# Changing a minibinder against an ECF-type sigma factor

The target is an ECF-type sigma factor from Gracilimonas.

Target sequence: MKGEVTELLLDWKAGDQKASEAIFPLVYARLKEIAHAHIIRERNDLTFQKTDLVHEVFLKMIDQTRIEASDRNHFYSIASRCMRQILVDYARKKNSKKRGSGQKAVTLDENLAGESASPTDIIRIDEALDKLAGLDERMSKVTELHFFGGLSIPETADVLGVSTSTIDREWKKAKLWLYQFISEQKE

Starting binder sequence: ERERERERERERERERRQLLSQAESMQKSFQRWLPWIYEIDDEPDPDDVEALRDLIDFLQEVIDAARAA

Predicted structure:
Amino acid sequence: MKGEVTELLLDWKAGDQKASEAIFPLVYARLKEIAHAHIIRERNDLTFQKTDLVHEVFLKMIDQTRIEASDRNHFYSIASRCMRQILVDYARKKNSKKRGSGQKAVTLDENLAGESASPTDIIRIDEALDKLAGLDERMSKVTELHFFGGLSIPETADVLGVSTSTIDREWKKAKLWLYQFISEQKE
Amino acid sequence: ERERERERERERERERRQLLSQAESMQKSFQRWLPWIYEIDDEPDPDDVEALRDLIDFLQEVIDAARAA
């Protein structure tokens, strides 16, 4: 099982057309296995947890299968969505147990991934992205791939199938919109 | 004709390098989020940490396979 993805990647590198068509569905199936394994571990724990991060990742992956099944090149969108949900679910657990005492304005121009973001900041970004997705789906996807997934602007452009200059403009617009949305909520 | 075949070969190699670069960038980002979990919680839930480590390990498999040449 674990070597199957490796073999397909090697065949893909060798120019096997069938391997190139099979690689992202297999990678997606592997992500579902990882999420499923963590749900199985929870079944062995008789003590109920209010929200299991693994359960929410698994449910969100199923909800997103429609999009990913129609576009085999969007593996990174699925992985970025999984990371977003892991961080958001964890941030909600911490926020419900500890009252947020150090709420700071989120700045999207500085130290995005892996920096000193607060749990409240992550929750606010997630809420903002849900709203943004209803208004401009691509701006929301760009933020998810770049902020949570860590892809560069050129890499994000490649994943989404548009020019780098288009994604650069979209990211700048998304940052301004997210900043304004988050700042207004404190009003 | 043969120039078209060489161009298709160069395009496939370019796509492989893009996949590798993207997987490496994503893995680095996920690895930076691990310390964030420990910064906000002294005793993080082992299941949450393991889920993140499984994603990182999976990306390493993609990276290793893409580099094997």

Every structure here, and every gain, loss or neutral effect, is a computed estimate rather than a measurement.

## Step 1

With the starting binder as the reference, what does Trp33Leu in helix 1 do?

Predicted affinity decreases sharply. Trp33 lies against the target's Met83, Leu87, Gly114, Ile122 and Phe147, whereas the variant cannot be placed reliably. Leucine is probably too small to span this hydrophobic patch.

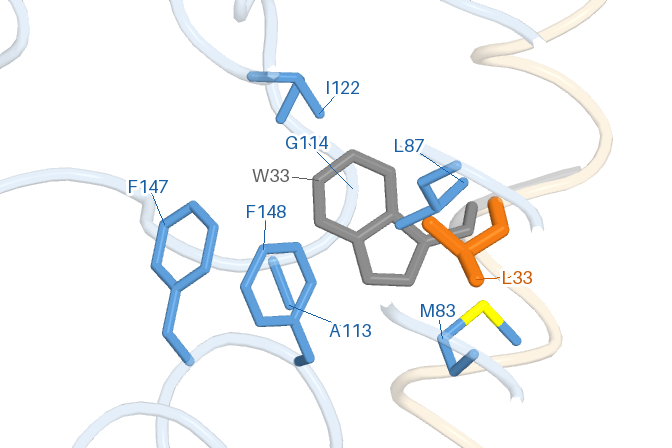
Trp33Leu overlaid on the earlier pose, with the old side chain gray, the new one orange and target residues, including Met83, Leu87 and Phe147, blue. The close-ups each come from a single predicted structure, whose polar contacts are dashed; the discussion ignores those that don't recur across predictions.

## Step 2

How does Leu59Asn/Ala65Lys in helix 2 fare?

The pair is expected to hurt. The binder sits differently, and its positions 59 and 65 lose their contacts with target Phe75 and Leu9, respectively. Polar side chains plausibly suit those nonpolar partners poorly, though either change could be responsible.

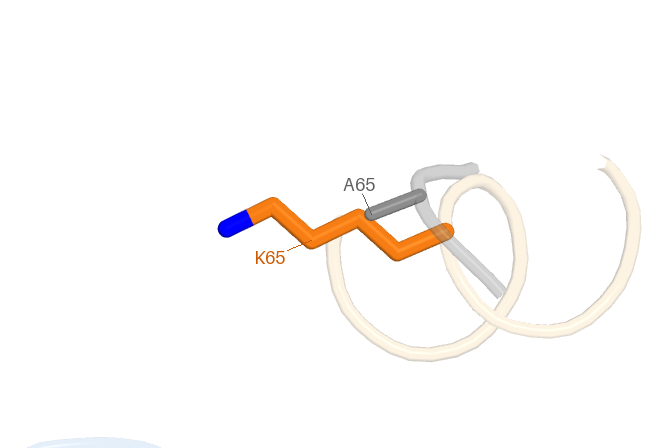
Ala65Lys, with the old binder overlaid on the new pose.

## Step 3

What follows from Ala51Thr/Ala68Glu, both in helix 2?

Predicted affinity holds about level, and the reference stays. Thr51 rests on target Ile34, His38 and Ile86, where alanine made only glancing contact. Glu68 finds no lasting partner, but Ala68 had little to lose.

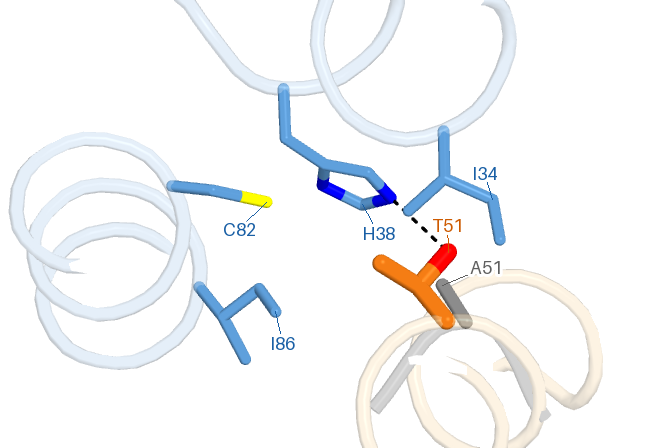
Ala51Thr beside target Ile34, His38 and Ile86, with the old binder overlaid on the new pose.

## Step 4

What is the effect of Ser25Phe/Trp33Leu in helix 1?

Predicted affinity decreases. In a shifted pose, Phe25 trades serine's hydrogen bond to target Glu155 for packing against Phe75, Tyr76 and Ala79. The binder's Leu33 reaches target Met83, Ile86 and Leu87, but not Ile122 or Phe147. The loss is smaller than with Trp33Leu alone, suggesting that Phe25 partly compensates.

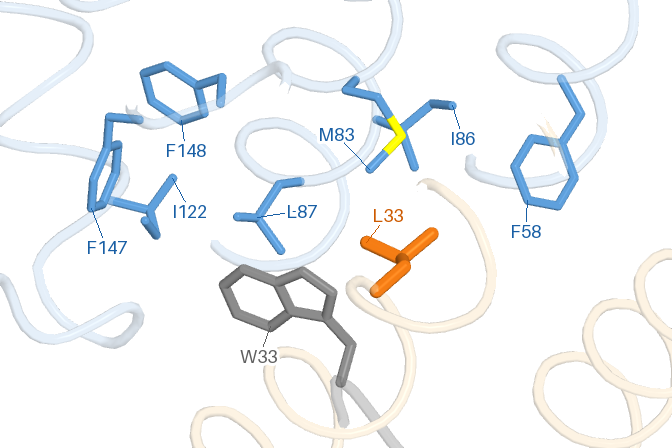
Trp33Leu with target Met83, Ile86, Leu87, Ile122 and Phe147.

## Step 5

How does Trp33Arg/Asp48His, one change in each helix, compare with the reference?

It is expected to hurt. Arg33 hydrogen-bonds to the target's Phe147 backbone but loses tryptophan's packing against that residue and Ile122. His48 exchanges a salt bridge to target Lys93 for contact with Ile86, Asp89, Tyr90 and Lys93. A charge in the hydrophobic patch may be the cost, but neither change is tested alone.

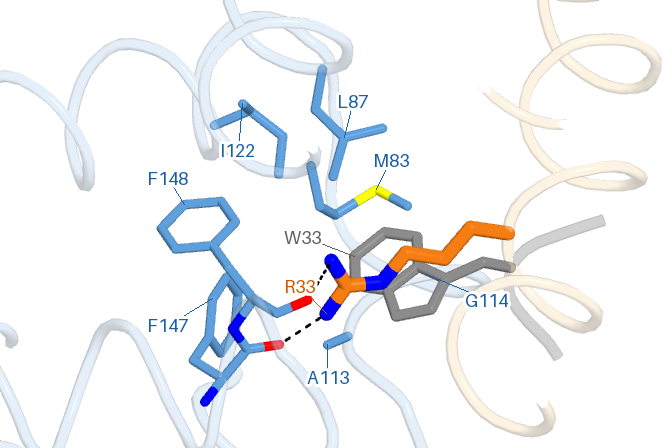
Trp33Arg with target Met83, Leu87, Gly114, Ile122 and Phe147.

## Step 6

What happens with Ser25Val/Phe58Tyr, in helices 1 and 2?

A large decrease in predicted affinity follows. In the reference, Ser25 hydrogen-bonds to target Glu155, and the binder's Phe58 nestles among target Val27, Arg30, Ile34 and Phe75. Valine cannot make that bond, and tyrosine's hydroxyl may fit poorly, but without a dependable pose the cause remains uncertain.

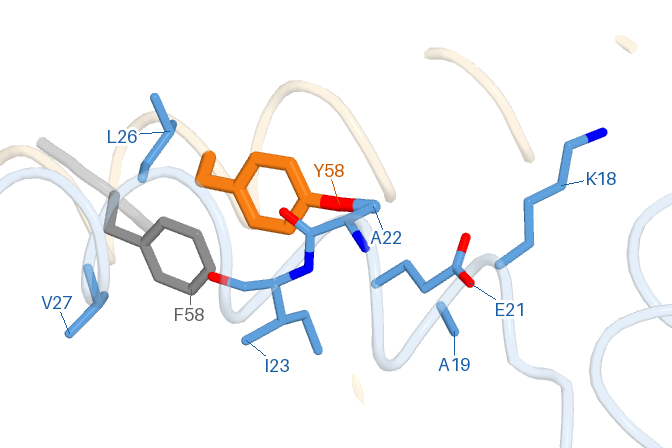
The binder's Phe58Tyr with target residues including Ile23, Leu26 and Val27.

## Step 7

Does Ile40Ser, at the end of helix 1, make a difference?

Yes, it is expected to hurt. Ile40 presses against target Tyr90, Lys94 and Pro119. Serine hydrogen-bonds to Tyr90 and still meets Lys94 but misses Pro119, so the new bond apparently does not repay the lost nonpolar packing.

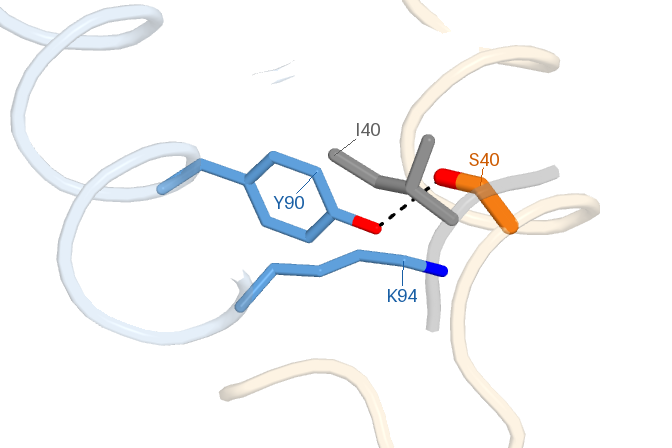
Ile40Ser beside target Tyr90 and Lys94, with the old binder overlaid on the new pose.

## Step 8

What does Arg32Ala/Asp48Tyr, in helices 1 and 2, do?

Predicted affinity increases, and this design becomes the reference. In place of aspartate's salt bridge to target Lys93, Tyr48 lies against Asp89, Tyr90 and Lys93 and hydrogen-bonds to both charged residues. Ala32 settles against target Ala113, which arginine only grazed. The ring's broader contact may explain the gain, though either change could contribute.

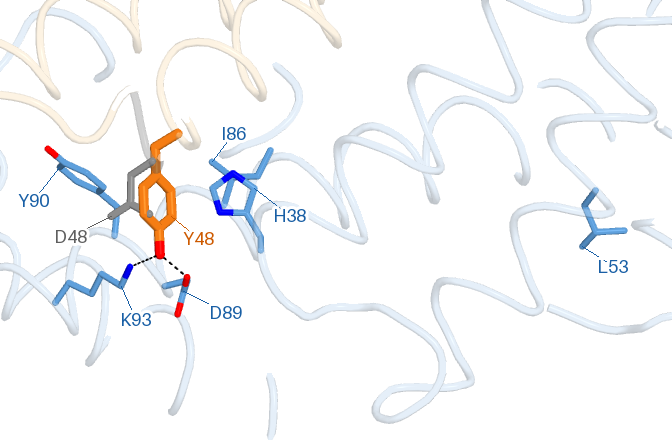
Asp48Tyr with target Ile86, Asp89, Tyr90 and Lys93.

## Step 9

How does Glu15Phe/Asp54Gln, again spanning both helices, fare?

These changes are expected to hurt. Phe15 gains packing against target Met61, Ile62, Ile67 and Arg72 but forfeits glutamate's salt bridge to Arg66. Gln54 stays against target Ile34 and removes a negative charge near target Glu33. The lost salt bridge may outweigh these apparent benefits.

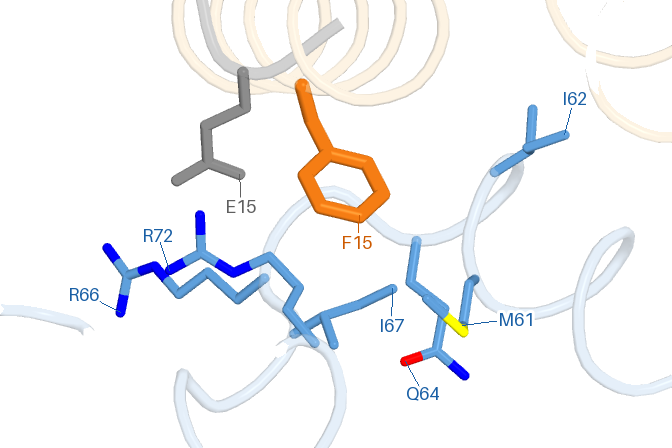
Glu15Phe with target Met61, Ile62, Arg66, Ile67 and Arg72.

## Step 10

What comes of Ala23Ser/Asp47Tyr, in helices 1 and 2?

The pair is expected to help and is carried into the reference. Ser23 keeps a backbone hydrogen bond to target Tyr76 and adds one through its hydroxyl. Asp47 had no stable partner, whereas Tyr47 reaches target Ala37 and His38 and hydrogen-bonds to the Ala37 backbone. Both changes add interactions, so the credit cannot be divided.

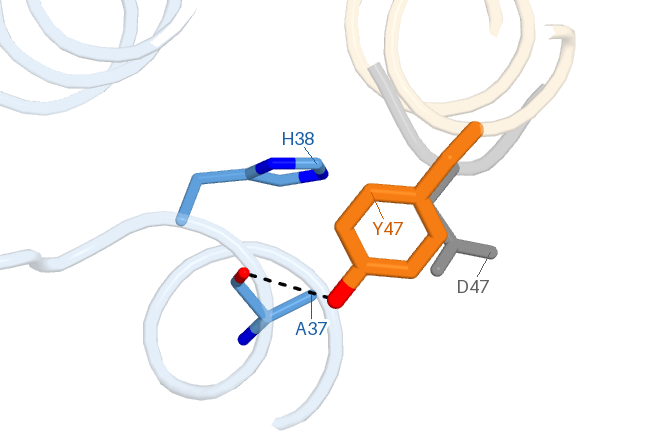
Asp47Tyr beside target Ala37 and His38.

## Step 11

Where does Glu15Tyr/Gln22Met in helix 1 lead?

Predicted affinity decreases. Tyr15 loses the salt bridge to target Arg66 and only brushes Ile67 and Arg72. Met22 packs broadly but cannot reproduce glutamine's hydrogen bonds to target Arg72 and Asp158. This charged region seems to prefer matched polar partners to extra bulk.

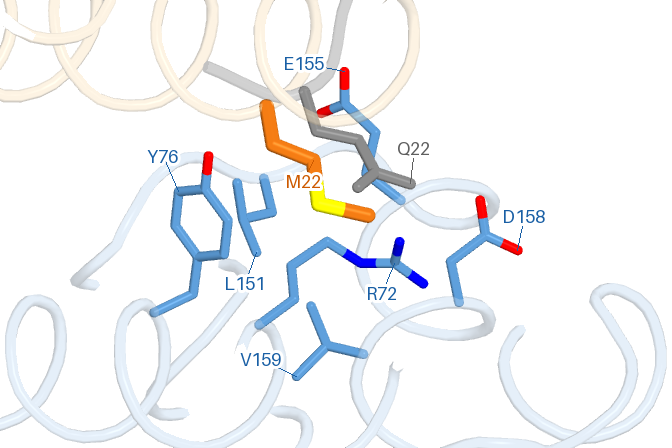
Gln22Met with target Arg72, Tyr76, Glu155 and Asp158.

## Step 12

What is the result of Phe30Tyr/Asp57Lys, in helices 1 and 2?

It is expected to hurt badly. Phe30 sits against target Ala79, Met83 and Gly149, while Asp57 hardly reaches target Arg30. An added hydroxyl may be hard to bury in that nonpolar site, but the variant's placement is too uncertain to confirm this or exclude the charge reversal.

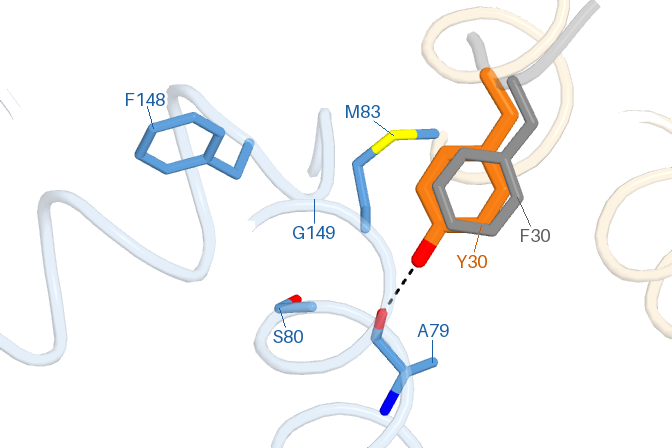
Phe30Tyr with target Ala79, Met83 and Gly149.

## Step 13

How does Glu15Val/Met26Leu in helix 1 compare with the reference?

Predicted affinity decreases steeply. Val15 gives up the salt bridge to target Arg66, and Leu26 keeps target Tyr76, Ala79 and Gly149 but loses Leu151. The pose shifts, and the binder's Gln18 and Gln22 lose their hydrogen bonds to target Arg72. The missing charge, leucine's branched shape or both may unsettle this network.

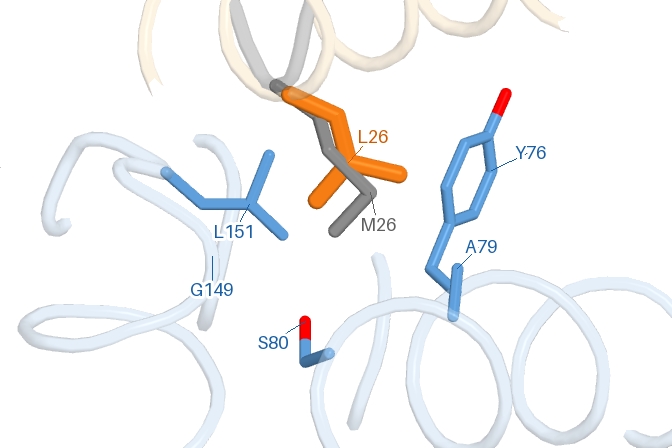
Met26Leu with target Tyr76, Ala79, Gly149 and Leu151.

## Step 14

Does Ser29Asn in helix 1 make a difference?

Predicted affinity is essentially unchanged, so the reference keeps serine. Asn29 retains contact with target Gly150, adds Gly149 and hydrogen-bonds to the Phe148 backbone. Meanwhile the binder's Tyr47 leaves target His38, which may offset those additions.

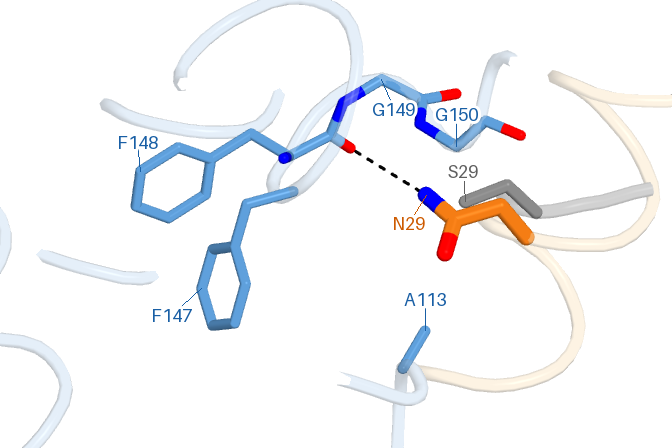
Ser29Asn beside target Phe148, Gly149 and Gly150.

## Step 15

What does Ile37Leu in helix 1 do?

It is expected to help, and it is kept. Like isoleucine, Leu37 leans on target Tyr90, but its backbone now also hydrogen-bonds to that residue. The binder's Pro44 gains contact with Tyr90 too, while its Trp36 loses target Pro119. Moving the side-chain branch may let the binder fit better around the tyrosine.

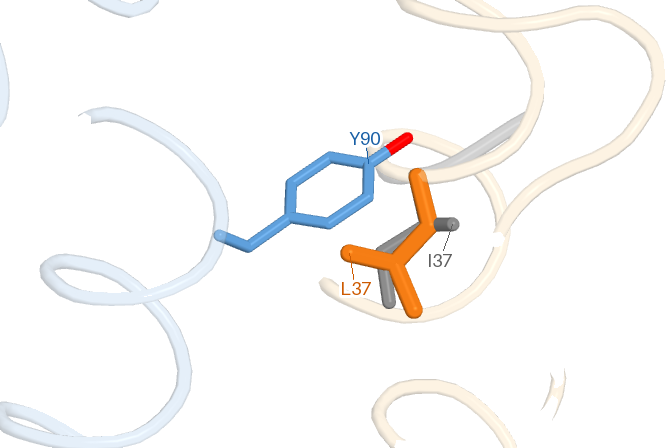
Ile37Leu beside target Tyr90.

## What the predictions favor

The best design carries Ala23Ser/Arg32Ala/Ile37Leu/Asp47Tyr/Asp48Tyr. Its interface is confidently modelled, and its predicted affinity is far above that of the start.

Final sequence: ERERERERERERERERRQLLSQSESMQKSFQAWLPWLYEIDDEPDPYYVEALRDLIDFLQEVIDAARAA

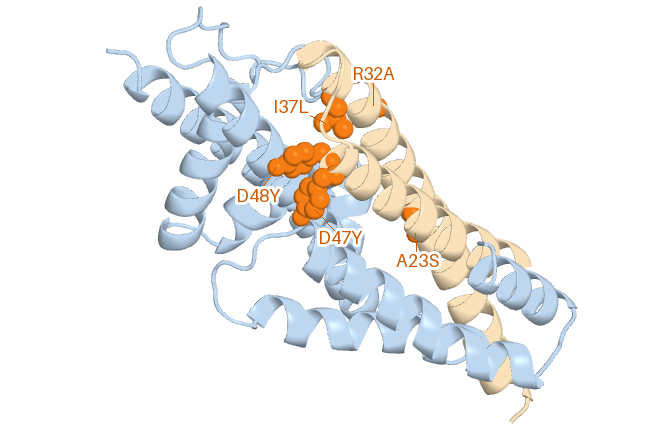
The final complex, with the target pale blue, the binder pale orange and side chains that differ from the start as orange spheres.

The predictions favor large nonpolar side chains along binder helix 1: Met26, Phe30, Trp33 and Trp36 cover the surface around target Ala79, Met83, Leu87 and Ile122, while Leu37 and Ile40 meet target Tyr90. On helix 2, the binder's Phe58 and Leu59 cover target Phe75.

Around this core, they favor matched polar groups: binder Glu15 for target Arg66, Gln22 for Arg72 and Asp158, Ser23 for Tyr76, and Ser25 for Glu155. Tyrosines at binder positions 47 and 48 extend the packing to target Ala37 and Asp89. These preferences come from paired changes, so each is tentative.

The clearest things to avoid are smaller side chains at binder positions 33 and 40. The predictions also caution against adding polarity at positions 30, 58 and 59, or trading the polar interactions of Glu15 and Gln22 for nonpolar bulk.